Remodelling a minibinder against an Elizabethkingia DUF2528 family protein

A tryptophan on a strand of the target, a DUF2528 family protein from Elizabethkingia, marked a site rich in aromatic rings and bordered by charged side chains. A helical minibinder of 72 residues was mutated against this surface. All structures and effects described here came from computation, and none was measured experimentally.

Target sequence: MKKYTITWDAFYNCVFIVDESKFTEDDAKTFLEFYSWDYDEEGNLRLEALKKMAIKCFYLSQEWNVEGIMEKIDNLFECYIPIDGTRGVTLIDIDNFSFDSEDYEGEIEDYE

Starting binder sequence: SPYVTVDEAFELVDEVGKEQKKYSKEEVDRAIEIIKRFLKELLKQPPLKKQEALKFIYRMFNKTLKKIAAQN

A model of the two together, with the target as the first chain:
């Protein structure tokens, strides 16, 4: 198993565990070629594919936790693979874009 | 069209940035740069409607500014 940490701009982490015997370089290339992604064709193909998956994971994290993202990603986005481990990729952690309860303030005033 | 272009999304980011009164200009400007770079990648498949993009922009400002301020 390999741990891939995708970091957006030093702040936002998205962490995958990858069974490389199940998620092969061919699988990664098939994913990358389905969309017209710009990627480093001479780089690590698994890493490049995971970077693109992470973009949608960060978008979904505004409303869903890790478990919810797993359930949504391959239903909401055409040709995304399951990230629940069944295809060799497991999402285990993500920095969430949702609001915390601490982000909200409230004031109470009399209204005349 | 109800769907947002990259240029329209960037205008929304600039507008929401102006609303960020709790943070310094330097903190807001850095957040703007981060958010625009993310949106440029996100919108390569442009299915987002304006309301969806605006909601995401507000949420990303909230988290990004807190992370930037925590470094100071």
């Amino acid at each position: 198993m390999k741990k891939y940490t995708i970091t957006w701009d030093a702040f936002y982490n998205c962490v995958f565990i990858v069974d490389e015997s199940k998620f092969t370089e061919d699988d990664a290339k098939t994913f990358l070629e389905f969309y017209s992604w710009d990627y480093d064709e001479e780089g690590n193909l698994r890493l490049e594919a995971l970077k693109k998956m992470a973009i949608k994971c960060f978008y979904l994290s505004q409303e869903w936790n890790v478990e919810g993202i797993m359930e949504k990603i391959d239903n909401l986005f055409e040709c995304y693979i399951p990230i629940d481990g069944t295809r060799g990729v497991t999402l285990i952690d993500i920095d969430n874009f949702s609001f915390d309860s601490e982000d909200y303030e409230g004031e109470i005033e009399d209204y005349e | 069209s109800p769907y947002v272009t990259v240029d329209e999304a960037f205008e929304l980011v600039d507008e929401v940035g102006k609303e960020q009164k709790k943070y310094s200009k330097e903190e807001v400007d850095r957040a703007i740069e981060i958010i625009k770079r993310f949106l440029k990648e996100l919108l390569k498949q442009p299915p987002l409607k304006k309301q969806e993009a605006l909601k995401f922009i507000y949420r990303m400002f909230n988290k990004t500014l807190k992370k930037i301020a925590a470094q100071n």

The binder's second helix lay across target Trp8, Phe11 and Ile55, while its third met target Tyr12, Tyr59 and the loop bearing Phe97. Each candidate was made from, and compared with, the best design so far, termed the template.

The first candidate, combining L42Q, L48A and K67R, was predicted to be strongly affinity-reducing. Binder Leu42 in the second helix and Leu48 in the following loop had both packed against target Tyr59, and Lys67 against target Phe11 and Tyr12. No reliable pose emerged. Removing nonpolar cover from the tyrosine was a plausible cause, although the mutations could not be separated.

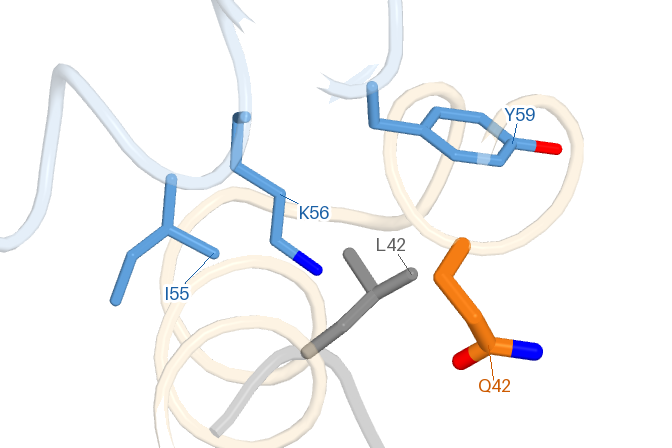
L42Q laid onto the earlier pose beside target Ile55, Lys56 and Tyr59, with the old side chain gray, the new one orange and target residues blue. Only one of the repeated predictions is pictured each time, with dashes for its possible hydrogen bonds; a bond that most other predictions lack is treated as absent in the text.

For F10D with K63N, the predicted change in binding was an increase. Position 10, in the binder's first helix, made no persistent contact. In the third helix, Asn63 retained the lysine's packing on target Tyr12 and Phe97 but gave up a salt bridge to Asp100 and a hydrogen bond to the Ser98 backbone. These losses did not explain the gain. The candidate became the template.

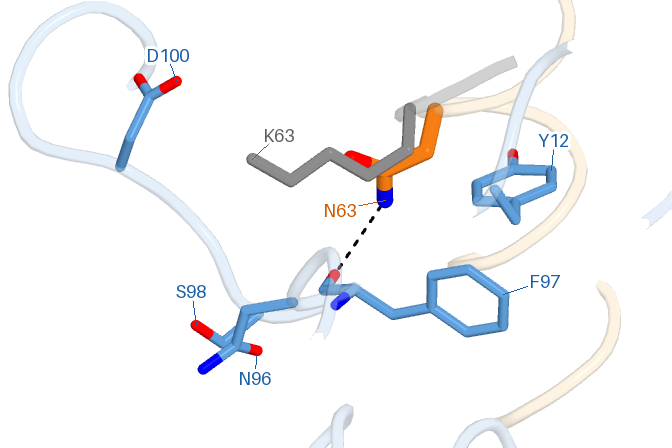
K63N with target Tyr12, Phe97, Ser98 and Asp100.

With P46R and F56I, modelled binding came out much weaker than for the template. Arg46, in the binder's loop, added a hydrogen bond to target Tyr59. However, binder Phe56 in the third helix had spanned target Tyr59, Gln62 and Phe97, whereas isoleucine reached only Tyr59. A side chain branched close to the backbone may have filled this space poorly.

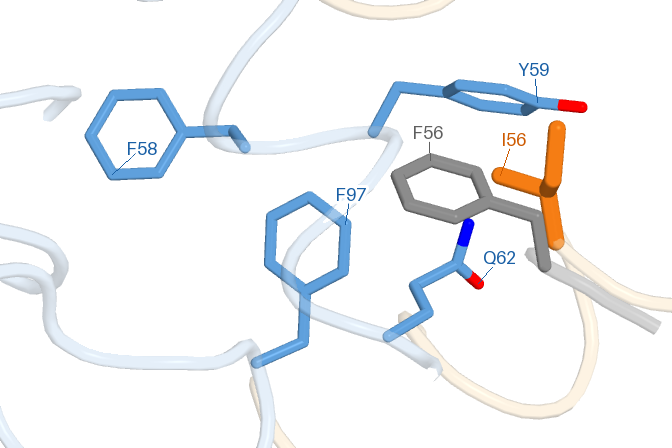
F56I with target Phe58, Tyr59, Gln62 and Phe97.

If K55R and K66M were made, binding would be expected to remain about the same. Both lay in the third helix. Arginine preserved the salt bridge to target Glu63, while methionine abandoned the one to target Asp103, suggesting that the latter contributed little. The template was retained.

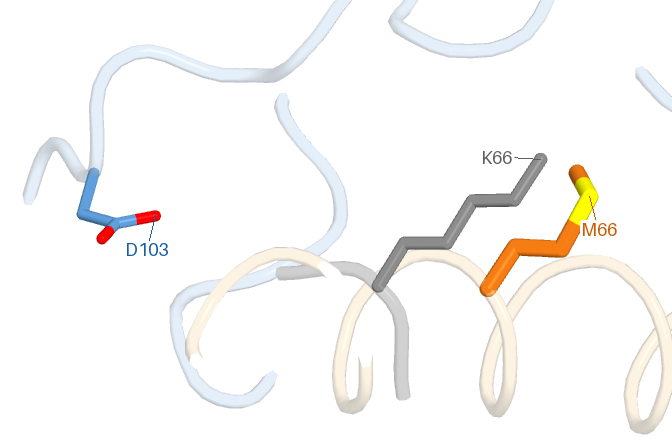
K66M with target Asp103.

The F56L and T64I pair was predicted to reduce affinity sharply. The complex could not be modelled with confidence. Besides shrinking binder Phe56, the pair removed the hydroxyl of third-helix Thr64, a residue hydrogen-bonded to target Tyr12. Isoleucine could not replace a side-chain hydrogen bond, but this candidate alone could not assign the loss.

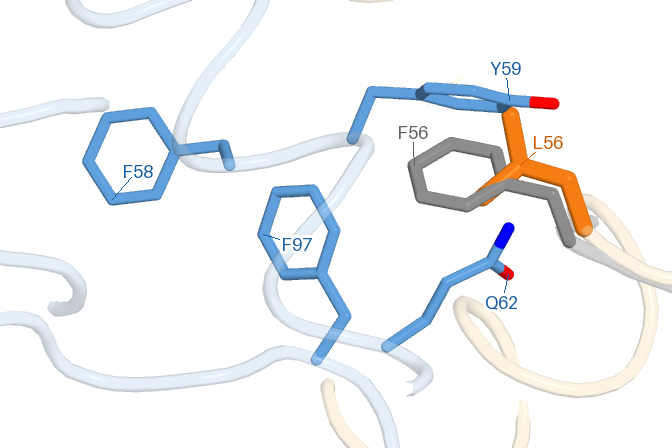
F56L with target Phe58, Tyr59, Gln62 and Phe97.

The computed change in binding for Q45N with M60F was negligible. At the end of the second helix, Asn45 kept the packing on target Tyr35 and the backbone hydrogen bond to Lys56. In the third helix, Phe60 touched target Tyr12 as well as the methionine's partner, Phe97. A larger nonpolar group thus seemed tolerated there, though neither mutation was kept.

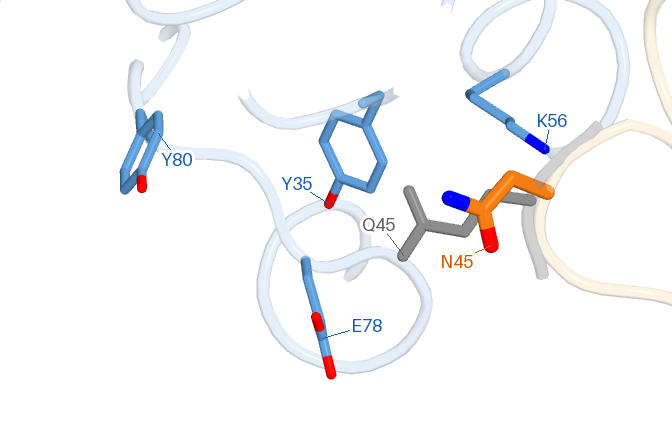
Q45N with target Tyr35, Lys56, Glu78 and Tyr80.

With R37N and K67I, predicted binding fell below that of the template. Binder Arg37, in the second helix, had lain against target Trp8 and paired with Asp9, whereas the short, neutral asparagine only grazed Trp8. Ile67 still packed on target Phe11 and Tyr12, so the lost reach and charge at position 37 offered the likelier explanation.

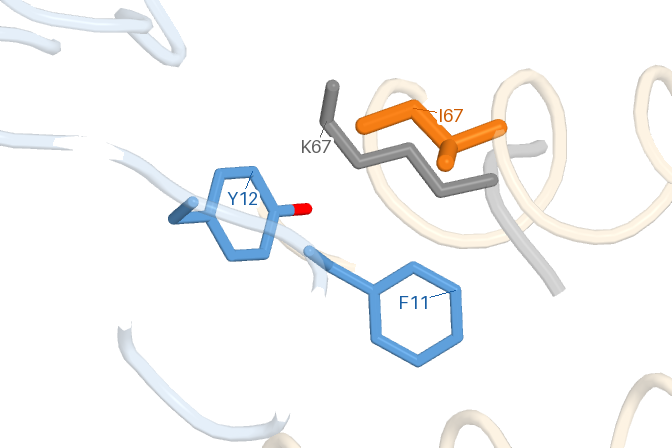
K67I with target Phe11 and Tyr12.

Were Q45H and F56T introduced, binding would be expected to suffer severely. No dependable pose was obtained. Histidine put a ring at binder position 45, near target Tyr35, and threonine put a small polar group where binder Phe56 had met target Tyr59 and Phe97. As with isoleucine, inadequate filling at position 56 was a reasonable suspicion.

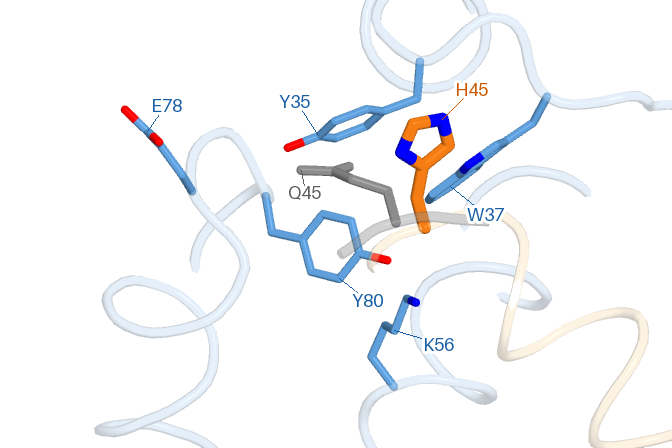
Q45H with target Tyr35, Trp37, Lys56, Glu78 and Tyr80.

R37Q with M60Q was a strongly affinity-reducing combination in the model. It removed the charge that paired with target Asp9 and replaced the methionine resting on target Phe97 with a polar amide. Either could have mattered, and the uncertain pose left no contacts to examine.

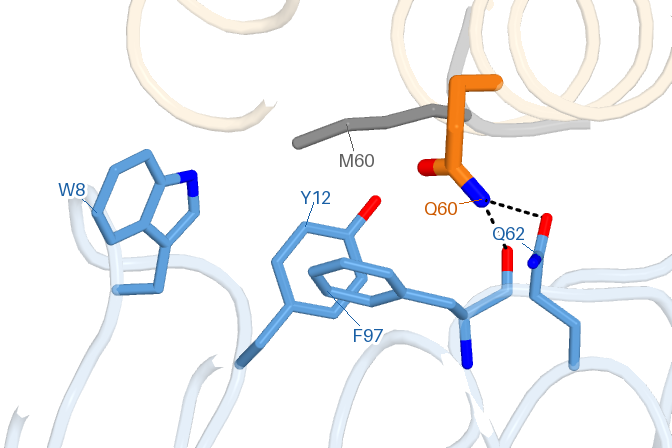
M60Q with target Trp8, Tyr12, Gln62 and Phe97.

For L42V, P46Q and F56L together, predicted binding increased. Binder Val42 kept target Tyr59 but released Ile55, which binder Gln45 now contacted. Gln46 exchanged the proline's packing on target Phe77 for packing on Tyr59 and a hydrogen bond to Lys56. Leu56 preserved the phenylalanine's contacts, and binder Phe38 gained target Phe97. No single mutation could be credited, but leucine was evidently acceptable at position 56 here, pointing to T64I as the likelier liability in the earlier pair. This candidate became the template.

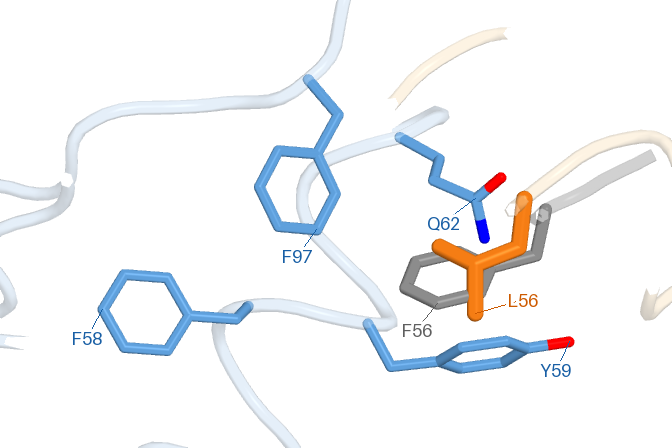
F56L with target Phe58, Tyr59, Gln62 and Phe97.

With R30Q and F38L, computed binding was far weaker than for this new template. Binder position 30 only brushed target Phe11 in either form. Phe38, also in the second helix, had reached target Trp8, Ile55, Phe58 and Phe97, and leucine lost Ile55 and Phe58. The ring appeared necessary to span this hydrophobic pocket.

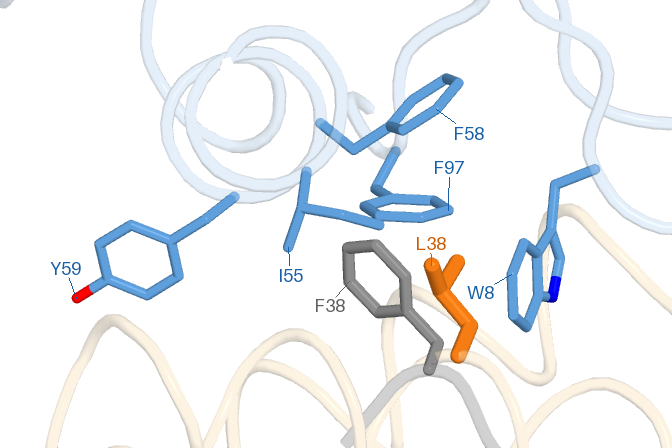
F38L with target Trp8, Ile55, Phe58, Tyr59 and Phe97.

If Q46K and I68L were made, the model indicated, binding would be badly compromised. Leu68, in the third helix, still packed on target Phe11. Lys46 touched target Tyr59 and Phe77 but lost the hydrogen bond to Lys56, and may have been repelled by its like charge. Neighbouring binder Gln45 switched its hydrogen bond from target Tyr80 to Lys56.

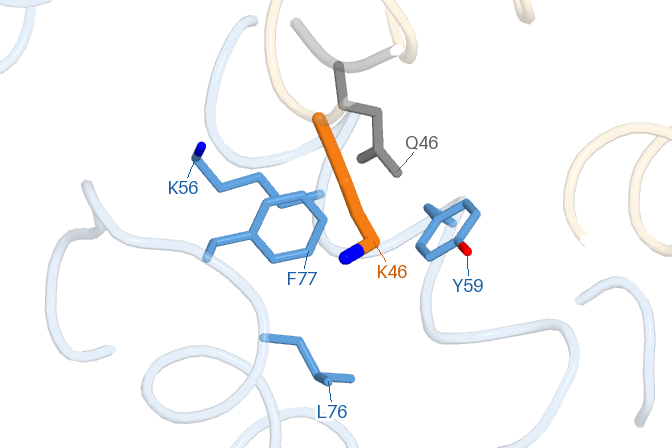
Q46K with target Lys56, Tyr59, Leu76 and Phe77.

The F38L and N63L variant was predicted to lower affinity greatly. Binder Leu38 again failed to reach target Ile55 and Phe58, and Leu63 kept its aromatic neighbours but lost hydrogen bonds to the backbone of target Phe97 and Ser98. The recurrence strengthened the case for phenylalanine at position 38, although the lost polar contacts may also have counted.

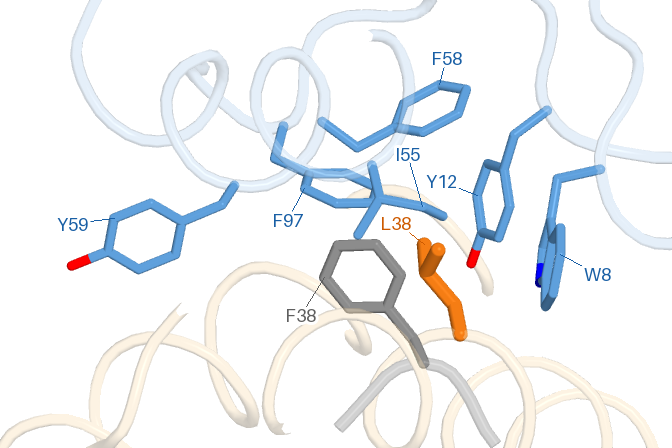
F38L with target Trp8, Tyr12, Ile55, Phe58, Tyr59 and Phe97.

The modelled change for R37K with Q46K was a large decrease in binding. Binder Lys37 maintained the arginine's contacts with target Trp8 and Asp9. Lys46 once more forfeited the hydrogen bond to target Lys56, with the same rearrangement of binder Gln45, which directed suspicion to the loop mutation.

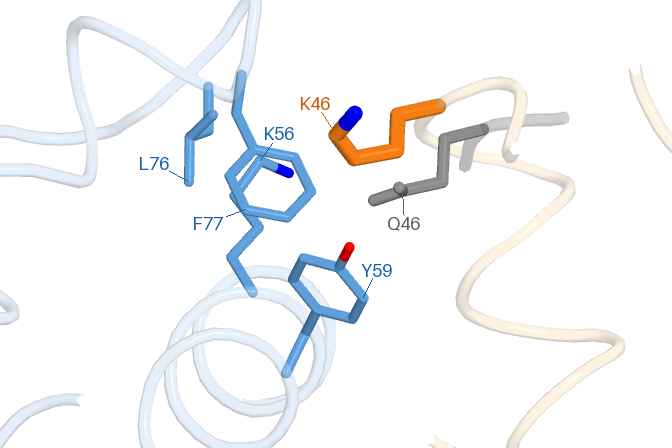
Q46K with target Lys56, Tyr59, Leu76 and Phe77.

With R37K and K66S, predicted binding was about equal to that of the template, which was retained. Binder Lys37 again packed on target Trp8 and paired with Asp9, while Ser66 relinquished target Asp103. A long cation of either kind therefore seemed adequate at position 37, further implicating Q46K in the preceding loss.

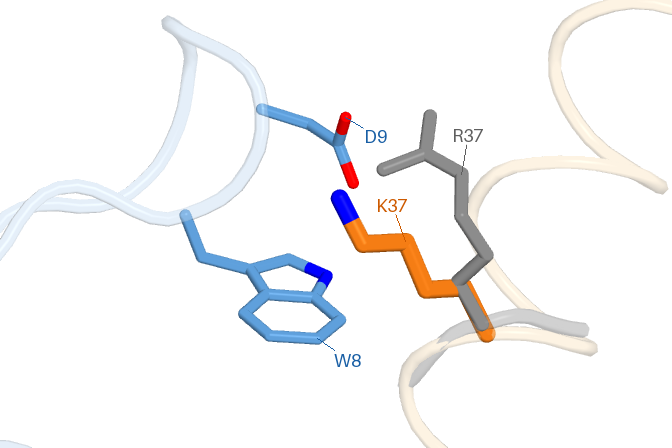
R37K with target Trp8 and Asp9.

Had R37Q and M60I been adopted, binding would have been expected to weaken. Binder Ile60 remained on target Phe97, and Gln37 retained target Trp8 but could not form the salt bridge to Asp9. Together with the asparagine and lysine variants, this suggested that positive charge mattered at position 37.

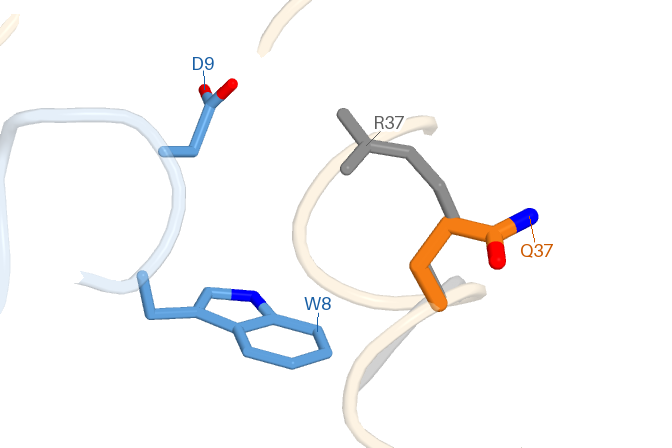
R37Q with target Trp8 and Asp9.

K22E with F38E was computed to be severely affinity-reducing. No credible pose was found. Binder Lys22, in a loop, had made only marginal contact with target Glu105. The more probable cause was the replacement of binder Phe38 by a carboxylate, which would be costly to bury in a hydrophobic pocket.

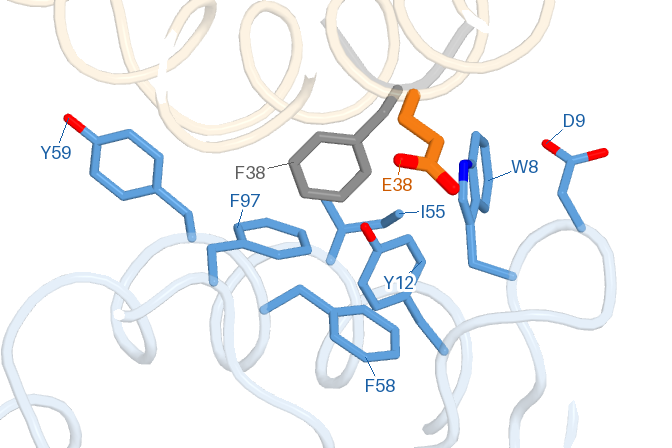
F38E laid onto the earlier pose among target Trp8, Ile55, Phe58 and Phe97.

For I32R with Q51E, the predicted change in binding was an increase. Neither position, in the second and third helices respectively, contacted the target steadily before or after. Binder Ile34 gained a backbone hydrogen bond to target Trp8, while binder Arg59 lost one to the backbone of target Gln62. The effect was presumably indirect, and the contacts did not establish its cause. Both mutations entered the template.

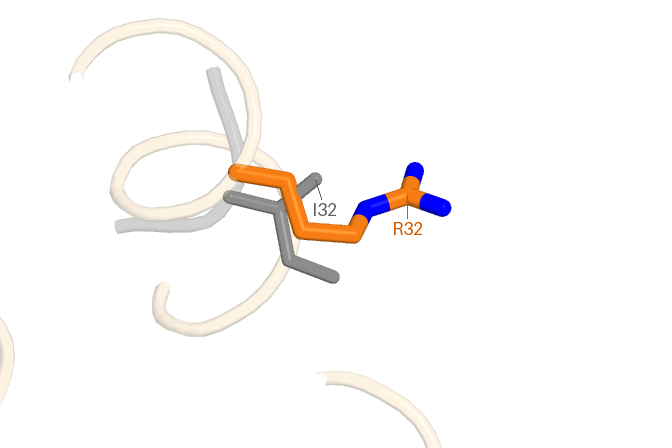
I32R, with no target residue close enough to be drawn.

With K25S and E26Q, modelled binding came out essentially level with the template. These second-helix positions had no lasting target contact in either form, consistent with the neutral result, although binder Leu56 lost touch with target Phe97. The mutations were not carried forward.

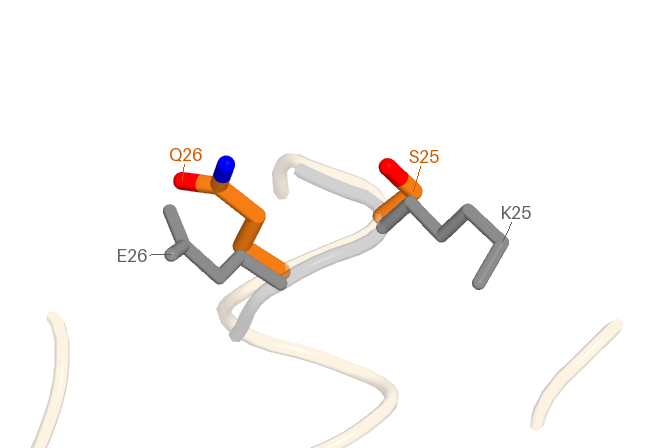
K25S and E26Q, with no target residue close enough to be drawn.

The best design overall therefore carried F10D, I32R, L42V, P46Q, Q51E, F56L and K63N. Its interface was modelled with confidence, and its predicted binding was far better than that of the starting binder.

Final binder sequence: SPYVTVDEADELVDEVGKEQKKYSKEEVDRAREIIKRFLKEVLKQQPLKKEEALKLIYRMFNNTLKKIAAQN

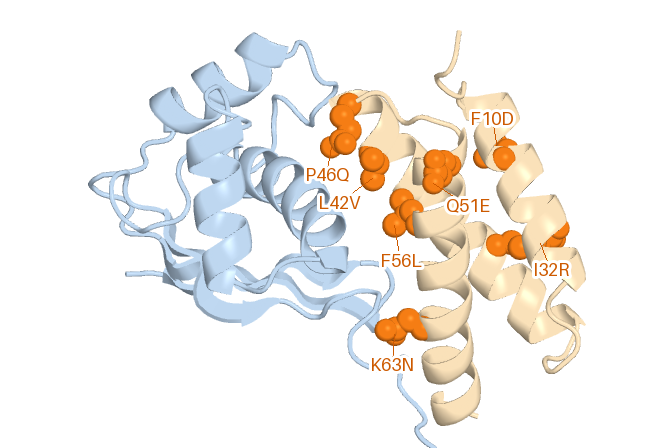
The final complex, with the target pale blue, the binder pale orange and side chains that differ from the start as orange spheres.

Because mutations were always combined, the preferences of individual positions remained inferences. The predictions favored a nonpolar core built on binder Phe38, whose ring spanned target Trp8, Ile55, Phe58, Tyr59 and Phe97. Around it, they favored leucine or phenylalanine at binder position 56, a hydrophobic residue at 60 against target Phe97, and nonpolar cover for target Tyr59 from positions 42 and 48. The favored polar groups were arginine or lysine at binder position 37 for target Asp9, glutamine at 46 for target Lys56, and asparagine at 63 and threonine at 64 beside target Tyr12. The salt bridge from binder position 66 appeared dispensable. The changes to avoid, on these predictions, were a smaller or charged residue at binder position 38, isoleucine or threonine at 56, lysine at 46, a neutral amide at 37 and, more tentatively, a polar residue at 60 or loss of the hydroxyl at 64.